The starting design is a nanobody modelled against a Streptomyces protein annotated as Clostridial hydrophobic W, possibly one domain of it. Every structure and binding effect described here is inferred by computation, not observed in an experiment.

Target sequence: MYKRASLVGAAALTAVAFTAPVAQAAEPAQTGTTAITRAMPDGELQADGSTRYGQGVSLAEAIKAERARLGKSTAAARSVCYRAHVAGLGWQAVVCNGGTAGTEGQSRAMEALEVAVGGAGEFCVNAHLRNIGWQAEAYCANDGGTVRVGTVGQARPMEAVMIGVSSGAVKGRAHVQNIGWLAPQDDAVITLGTTAQTRNLEAVRIWL

Starting nanobody: EVQLVESGGGLVQAGGSLRLSCVASGITLETRYMAWYRQPPGNERDWVATIWPRLIYYADSVKGRFTVSRDNAKNTLYLQMNSLEPEDTATYYCWDKNSNIWGQGTLVTVSS

Predicted starting complex, target first:
């Protein structure tokens, strides 16, 4: 029996309490400032504390906005934003901090995932793909950067995603074909989904 | 076929240092999830450290004293152990998560 890495201070990440609805950012009517001074995009805060961004907001914009929203009153905000490419639907909009990427109950595989992590140091992601297994390389980025795993336009389901952060822990859940939501994972490196079972990864939730 | 072979164990006095090696064949270590575990006499196997792909994690009991590294040209994983304590006495194993293959282990004995 082996154990996952345990990280000092993993419990400290639970202090994030910005779940209260802030002023709903109905579209700021006046991003009519010059193009240089545009308003930072507003995420739509969900009841579960996650955030969803509108179509057209990039992953890089979302992670920057999410960190600013959470960190204005503290020095260290930790955030994860991601979006899924879903069979039959294409790329969904960006969600953050526990939002659902992918679909539930529609029998649709995730085919690719983009991830951005901020406030957790360097991070790495890999995907387990139908008929390939784990990709030959995991993709890594510095803090606040973005990575993509999986494939687009090849009709190739993902079966699992592995994600690791260098500081603190990452948490998540996977919704898998014919099982539903698996138990949450909480470690410095987590695996969301299954391998060697030929089961589509259908949705994920990721938070810090 | 994946094989992992540990070496470098031995008897060392408390406060001393030792470097363990894990040579791999059948896989390329560079991007693999690899870990060191140890089994103290009469006890269960305990996690020591993990590297994936270049992120490195340590158990609290060894943090600051042990260092994991990898030499891709030699396809070898290392565990540098410094400031050894009698409680570090164990058989040390390397593990490849993807194949779920363990090495045979190398014994480290730390005397007071």
């Amino acid at each position: 029996m082996y154990k996952r890495a345990s990280l000092v201070g993993a419990a400290a990440l639970t202090a994030v309490a910005f779940t209260a609805p802030v002023a709903q950012a109905a579209e700021p009517a006046q991003t009519g400032t010059t193009a240089i001074t545009r308003a930072m995009p507003d995420g739509e805060l969900q009841a579960d504390g996650s955030t969803r961004y509108g179509q057209g907001v990039s992953l890089a914009e979302a992670i920057k906005a999410e960190r600013a929203r959470l960190g204005k009153s503290t020095a260290a905000a930790r955030s994860v934003c991601y979006r899924a490419h879903v069979a039959g639907l294409g790329w969904q909009a960006v969600v953050c901090n526990g939002g659902t990427a992918g679909t539930e109950g529609q029998s649709r595989a995730m085919e690719a995932l983009e991830v951005a992590v901020g406030g957790a140091g360097e991070f790495c992601v890999n995907a387990h793909l139908r008929n390939i297994g784990w990709q030959a390389e995991a993709y890594c980025a510095n803090d606040g950067g973005t990575v993509r795993v999986g494939t687009v336009g090849q009709a190739r389901p993902m079966e699992a995603v592995m994600i690791g952060v260098s500081s603190g822990a990452v948490k998540g859940r996977a919704h898998v074909q014919n099982i539903g939501w698996l138990a949450p994972q909480d470690d410095a490196v987590i695996t969301l989904g299954t391998t060697a079972q030929t089961r589509n990864l259908e949705a994920v939730r990721i938070w810090l | 076929e994946v094989q992992l072979v540990e070496s470098g164990g031995g008897l060392v006095q408390a406060g001393g240092s030792l470097r363990l090696s894990c040579v791999a064949s059948g896989i390329t270590l560079e991007t693999r999830y690899m870990a060191w575990y140890r089994q103290p006499p009469g006890n269960e196997r305990d996690w020591v450290a993990t590297i994936w792909p270049r992120l490195i994690y340590y158990a609290d009991s060894v943090k600051g004293r042990f260092t994991v590294s990898r030499d891709n040209a030699k396809n070898t994983l290392y565990l540098q152990m410094n400031s050894l304590e009698p409680e570090d006495t164990a058989t040390y194993y390397c593990w490849d998560k993807n194949s779920n293959i363990w090495g045979q282990g190398t014994l480290v004995t730390v005397s007071s």

Residues are numbered sequentially along each chain, not by an antibody convention. The nanobody sits mainly on its second binding loop, CDR2. Its Trp52 lies against target Cys124, Val125, Ala138, Met162, Ile163 and Val189, while its Pro53 meets Cys124, Ala138 and Cys140. Binder Arg54 forms a salt bridge with target Glu122 and rests on Cys140, and binder Leu55 covers Glu122, Cys124, Gly164 and Val165. Binder Tyr57 hydrogen bonds to the backbone of target Val165 and contacts that residue, Ala188 and Val189.

Outside this loop, the binder's Tyr33 in CDR1 touches target Val189, and its framework Trp47 touches target Lys3. Each trial makes substitutions in the binder and is compared with the reference, the best design so far.

## Trial 1: Positions 31 and 54

With threonine 31 to asparagine and arginine 54 to serine, predicted binding moves neither up nor down. Asn31 only grazes target Ala136 and Glu137, as threonine does. Ser54 trades the salt bridge with target Glu122 for a hydrogen bond and gives up Cys140. Meanwhile, binder Leu55, Lys97 and Asn98 pick up target Ser166, Met162 and Trp134, respectively. The salt bridge may be dispensable, or these gains may offset its loss. Neither substitution is kept.

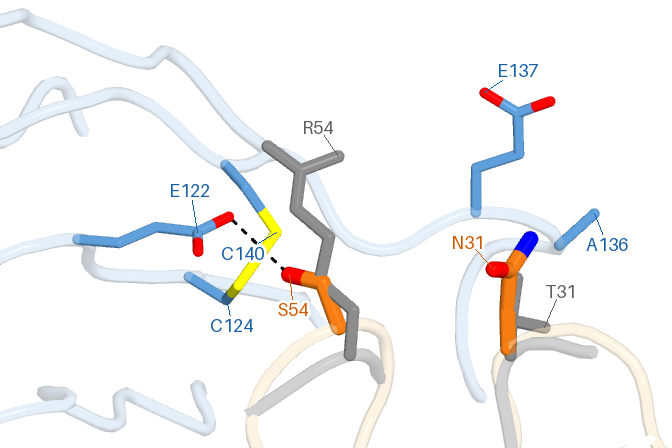
Arginine 54 to serine and threonine 31 to asparagine, with old side chains gray, new ones orange, and target Glu122, Cys124, Ala136, Glu137 and Cys140 blue. Here and below, any dashes link polar atoms that lie close in one sampled model; only those that persist from model to model count as bonds in the text.

## Trial 2: Positions 28 and 31

Combining threonine 28 to proline with threonine 31 to asparagine seems to hurt predicted binding badly. The model finds no reliable placement for the nanobody. Thr28 has no lasting target contact to lose, but proline restricts the backbone and could reshape CDR1. Since Asn31 is tolerated in the previous pair, proline is the likelier cause.

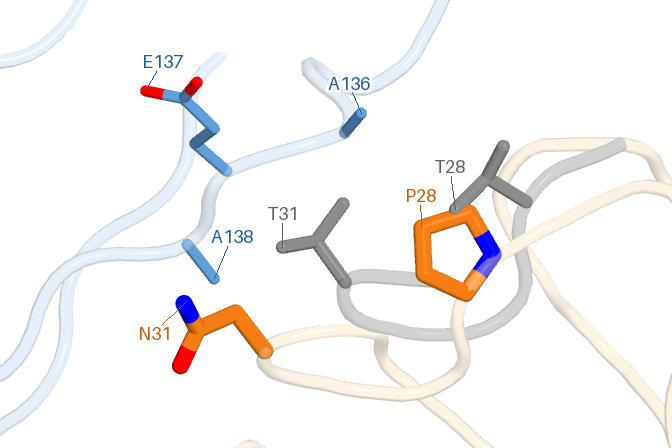
Threonine 31 to asparagine and threonine 28 to proline, with target Ala136, Glu137 and Ala138.

## Trial 3: Positions 33 and 97

The variant carrying tyrosine 33 to phenylalanine and lysine 97 to glycine is predicted to bind far worse than the reference. It has no convincing docked position. Phenylalanine keeps the ring that meets target Val189 but lacks the hydroxyl. Lys97 has no persistent target contact, though glycine could loosen its loop, CDR3. Either substitution might be responsible.

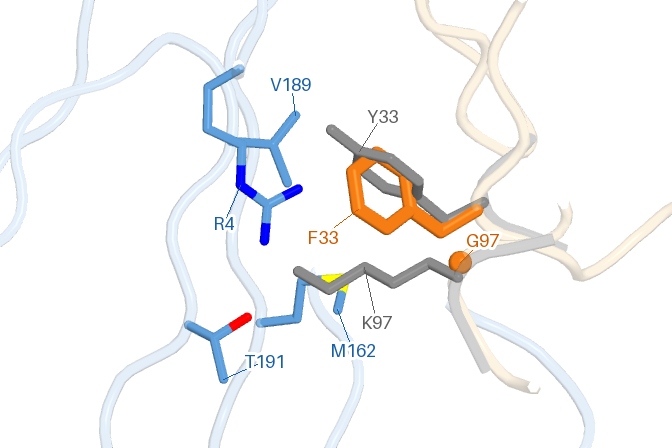
Tyrosine 33 to phenylalanine and lysine 97 to glycine, overlaid on the reference pose with target Arg4, Met162, Val189 and Thr191.

## Trial 4: Position 31

For threonine 31 to valine, the computed result is a loss relative to the reference. Yet Val31 settles against target Ala136, binder Leu55 reaches Ser166, and binder Lys97 gains Met162 and a hydrogen bond to Thr191. The contacts do not explain the loss. Valine replaces a hydroxyl with a methyl group, so this edge of the interface may prefer a side chain capable of hydrogen bonding.

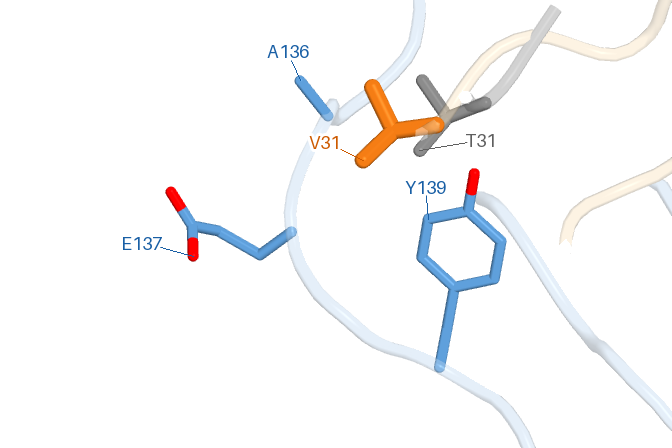
Threonine 31 to valine, with target Ala136, Glu137 and Tyr139.

## Trial 5: Positions 55 and 58

Per the model, leucine 55 to phenylalanine with tyrosine 58 to proline leaves binding about level. Phe55 retains leucine's partners and adds target Phe123 and Ser166, while position 58 has no regular contact before or after. The nanobody shifts, bringing its Lys97 onto target Met162 and taking its Pro53 off Cys140. An aromatic ring can evidently fit here, but the pair brings no net benefit and is dropped.

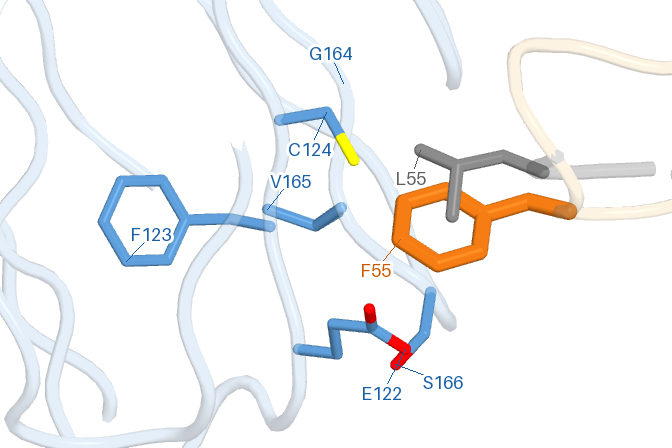
Leucine 55 to phenylalanine, with target Glu122, Phe123, Cys124, Gly164, Val165 and Ser166.

## Trial 6: Positions 33 and 55

Tyrosine 33 to threonine, together with leucine 55 to phenylalanine, appears very damaging to modelled binding. No dependable complex emerges. Threonine is much shorter than tyrosine and may fail to reach target Val189. Phe55 is accommodated in the previous trial, so suspicion falls on position 33, without being conclusive.

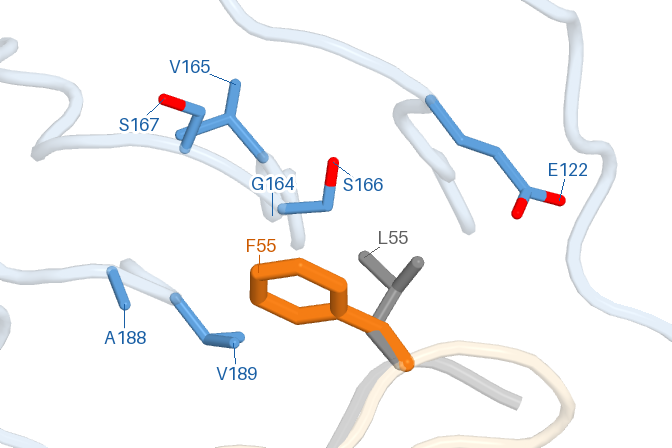
Leucine 55 to phenylalanine, overlaid on the reference pose with target Glu122, Gly164, Val165, Ser166 and Val189.

## Trial 7: Position 95

Tryptophan 95 to glutamine is judged far worse than the reference in predicted binding. The nanobody's placement becomes uncertain, although Trp95 makes no sustained target contact. Its large ring, at the base of CDR3, may support the binder's own structure in a way glutamine cannot.

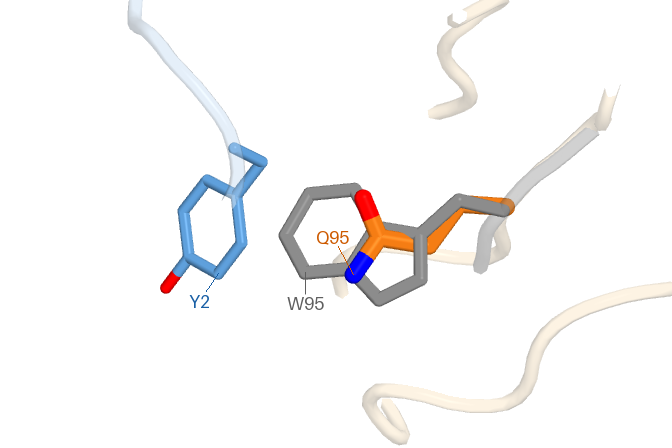
Tryptophan 95 to glutamine, overlaid on the reference pose with target Tyr2.

## Trial 8: Position 55

The prediction for leucine 55 to aspartate is a large loss of binding. The model no longer settles on a pose. Leucine covers the largely nonpolar surface of target Cys124, Gly164 and Val165, beside Glu122. Aspartate would probably bury a negative charge there, close to another one.

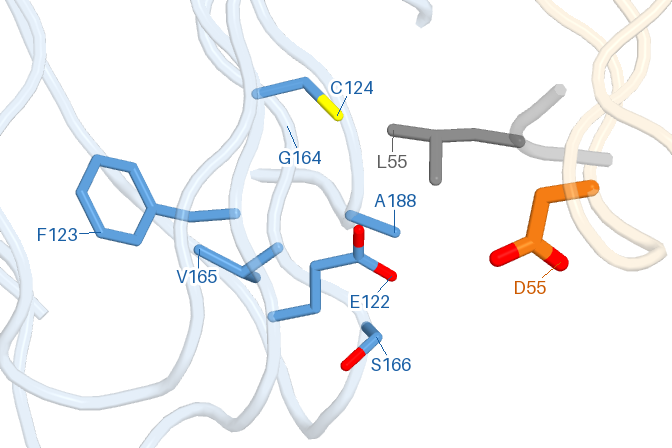
Leucine 55 to aspartate, with target Glu122, Cys124, Gly164 and Val165.

## Trial 9: Positions 55 and 97

After leucine 55 to valine and lysine 97 to asparagine, computed binding drops steeply. There is no trustworthy pose to inspect. Valine is hydrophobic but shorter and branched nearer the backbone, so it may not span the surface from target Glu122 to Val165. The loss of binder Lys97 could also contribute.

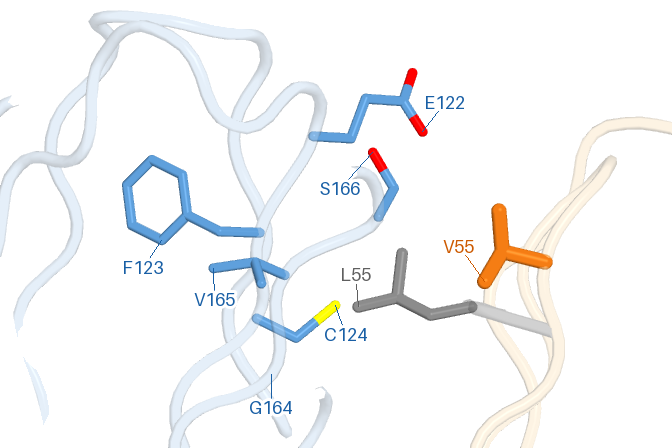
Leucine 55 to valine, with target Glu122, Cys124, Gly164 and Val165.

## Trial 10: Positions 33 and 57

Tyrosine 33 to phenylalanine plus tyrosine 57 to valine seems to hurt greatly in the model. The complex is left unresolved. Both tyrosines contact target Val189, and Tyr57 also bonds to the Val165 backbone. Valine offers neither the reach nor the hydroxyl of tyrosine, but Phe33 appears in another heavy loss, so the cause remains ambiguous.

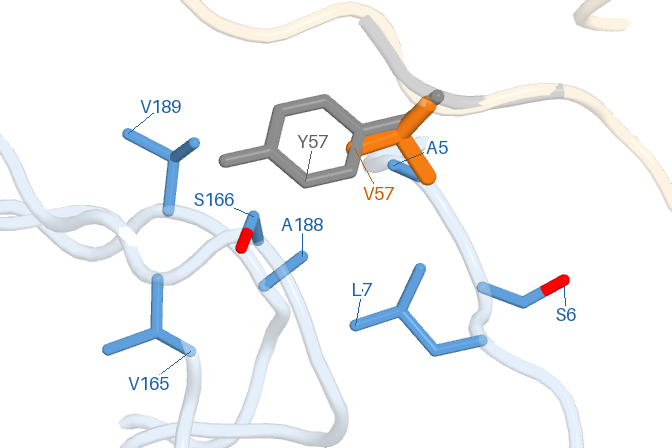
Tyrosine 57 to valine, overlaid on the reference pose with target Val165, Ser166, Ala188 and Val189.

## Trial 11: Positions 55 and 98

The variant with leucine 55 to phenylalanine and asparagine 98 to lysine is expected to bind worse than the reference. It docks differently: Phe55 keeps target Cys124 and Gly164 but exchanges Glu122 and Val165 for Met162 and Val189. Lys98 loses asparagine's faint contact with target Trp134. The new arrangement may fit less well, though neither substitution can be singled out.

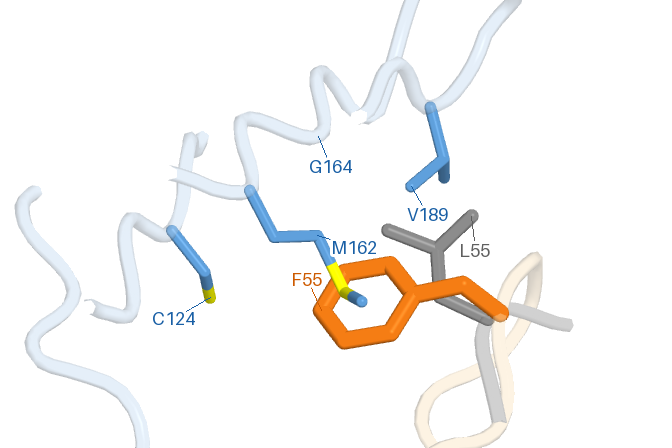
Leucine 55 to phenylalanine, with the old binder overlaid on the new pose beside target Cys124, Met162, Gly164 and Val189.

## Trial 12: Position 57

For tyrosine 57 to proline, the outcome is a severe loss of predicted binding. No credible pose remains. Proline removes the aromatic ring that lies on target Val165, Ala188 and Val189, probably forfeits the hydrogen bond, and may distort the binder's backbone. This single substitution supports an important role for Tyr57.

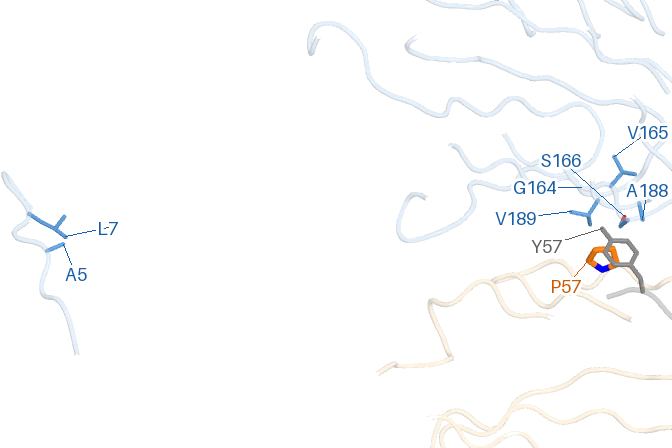
Tyrosine 57 to proline, with target Gly164, Val165, Ala188 and Val189.

## Trial 13: Positions 31 and 98

With threonine 31 to asparagine and asparagine 98 to glutamine, predicted binding moves upward. Gln98, longer by one methylene, rests on target Trp134, which asparagine only brushes. Asn31 stays in light contact with target Ala136 and Glu137 and now skims Ala138. Binder Tyr33 and Lys97 both gain target Met162, while Tyr57 loses its packing against Val165. Glutamine's reach is a plausible explanation, though it is not tested alone. Both substitutions enter the reference.

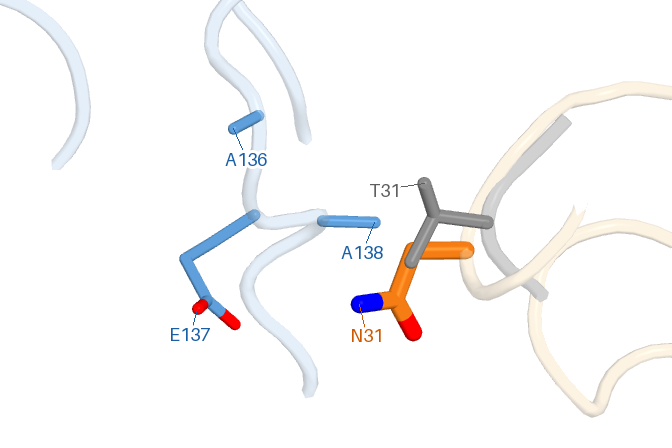
Threonine 31 to asparagine, with target Ala136, Glu137 and Ala138.

## Trial 14: Position 29

Leucine 29 to isoleucine seems to weaken modelled binding. Neither side chain holds a target contact, so the effect is presumably indirect. Binder Asn31 closes onto target Ala138 and Gln98 bonds to the Gln135 backbone, but binder Pro53 loses Cys124. That central contact may outweigh the peripheral gains. The reference keeps Leu29.

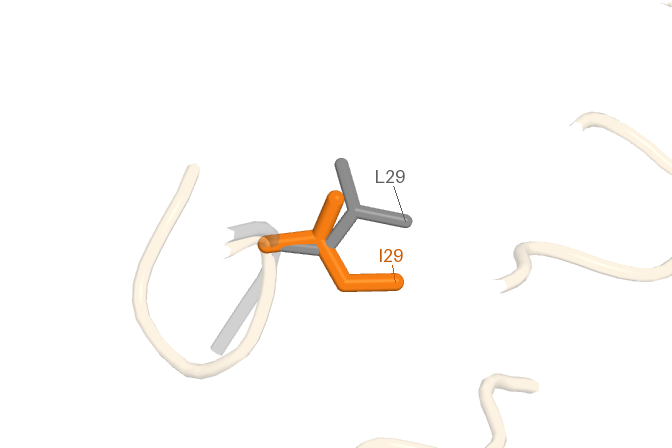
Leucine 29 to isoleucine, with the old binder overlaid on the new pose and no target residue near enough to draw.

## Trial 15: Positions 33 and 98

Set against the reference, tyrosine 33 to histidine with glutamine 98 to glycine is predicted to bind far worse. The model cannot place this variant with confidence. Histidine offers a smaller, more polar ring to target Met162 and Val189, and glycine has no side chain to lay on Trp134. Either could undermine the interface.

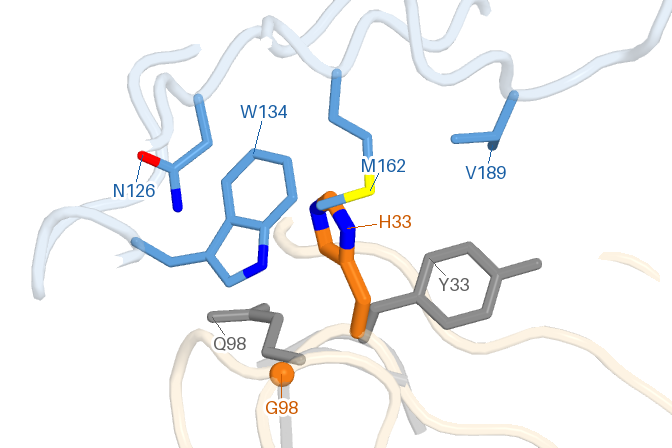
Tyrosine 33 to histidine and glutamine 98 to glycine, overlaid on the reference pose with target Asn126, Trp134, Met162 and Val189.

## Trial 16: Position 31

For asparagine 31 to tryptophan, the computed result is approximate parity with the reference. Trp31 leans on target Glu137, but the nanobody shifts and its Pro53 loses Cys124. There seems to be room for bulk at this edge, without a net reward. Asn31 stays.

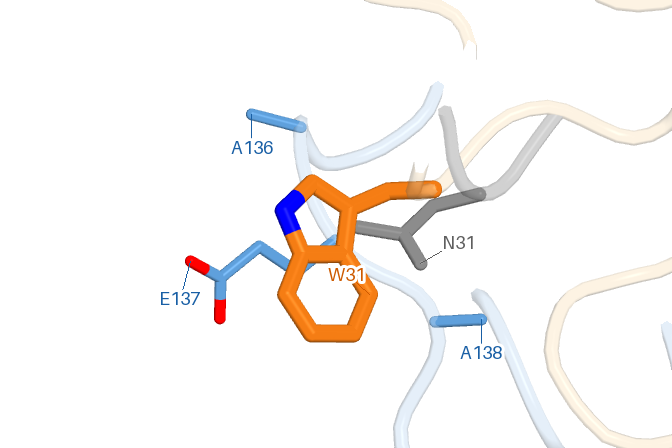
Asparagine 31 to tryptophan, with target Ala136, Glu137 and Ala138.

## Trial 17: Positions 30 and 53

Per the model, glutamate 30 to serine with proline 53 to isoleucine raises binding. Position 30 has no stable target contact in either form, and Ile53 meets the same Cys124, Ala138 and Cys140 as proline. The pose shifts, letting binder Asn31 hydrogen bond to the backbones of target Gln135 and Ala136. Binder Trp47 gains target Ala5, while Trp52 leaves Ala138 and Lys97 leaves Met162.

Isoleucine may fill the nonpolar patch better or free the loop's backbone, and serine may ease repulsion from target Glu137. These effects cannot be separated, and both substitutions are carried forward.

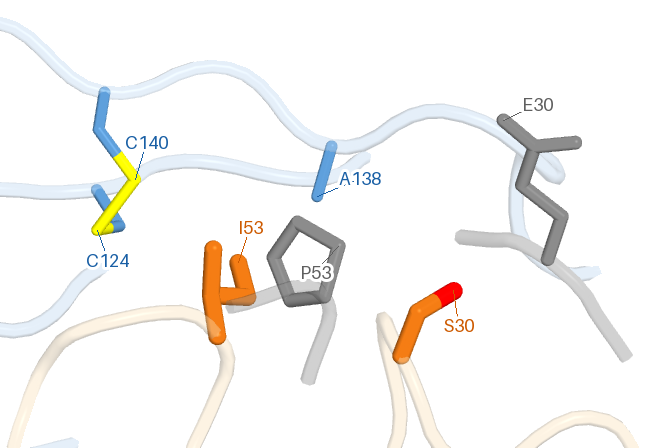
Proline 53 to isoleucine and glutamate 30 to serine, with target Cys124, Ala138 and Cys140.

## Trial 18: Position 29

Leucine 29 to isoleucine, made on the updated reference, seems to help predicted binding. Ile29 still has no consistent target contact. As the pose shifts, binder Asn31 gains packing on target Ala138 and loses its bond to Gln135, and binder Trp47 leaves Ala5.

The same substitution is unfavorable in trial 14, where binder position 53 loses target Cys124. Here Ile53 holds that contact, which may explain the reversal. A substitution's value can depend on the residues around it, and this time it is kept.

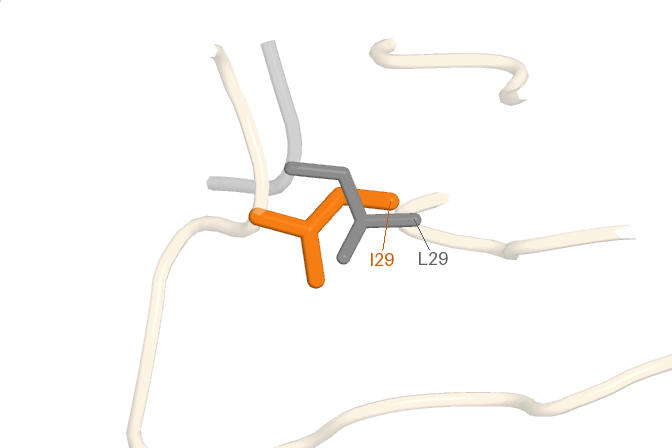
Leucine 29 to isoleucine, with no target residue near enough to draw.

## The final design

The best design overall carries Ile29, Ser30, Asn31, Ile53 and Gln98. It is predicted to bind far better than the start, with a confidently modelled interface.

Final nanobody: EVQLVESGGGLVQAGGSLRLSCVASGITISNRYMAWYRQPPGNERDWVATIWIRLIYYADSVKGRFTVSRDNAKNTLYLQMNSLEPEDTATYYCWDKQSNIWGQGTLVTVSS

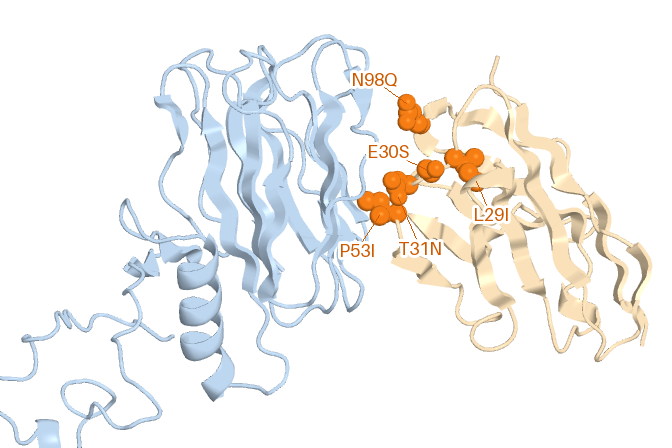
The whole final complex, with the target pale blue, the binder pale orange and side chains that differ from the start as orange spheres.

## What this target wants

The predictions favor a hydrophobic CDR2 covering the target's strands around Cys124 and Met162 to Val165. Binder Trp52, never varied here, lies at the center, with Ile53 on target Cys124, Ala138 and Cys140. Position 55 suits leucine, while phenylalanine gives mixed results. Binder Tyr57 combines aromatic packing on target Ala188 and Val189 with a bond to the Val165 backbone. Binder Tyr33, on target Met162 and Val189, is best retained: every variant replacing it fares far worse in the model, though each carries a second substitution.

Around this core, the predictions favor polar side chains: binder Asn31 bonding to the target's Ala136 backbone, and Gln98 reaching Trp134. Binder Arg54 pairs with target Glu122, although a serine-bearing variant holds level. Ile29 is favored only once Ser30 and Ile53 are present.

The model argues against aspartate at binder position 55, proline at 57, valine at 31 and glutamine in place of Trp95. Paired substitutions also cast doubt on proline at 28, valine at 55 or 57, replacing Lys97, and lysine or glycine at 98.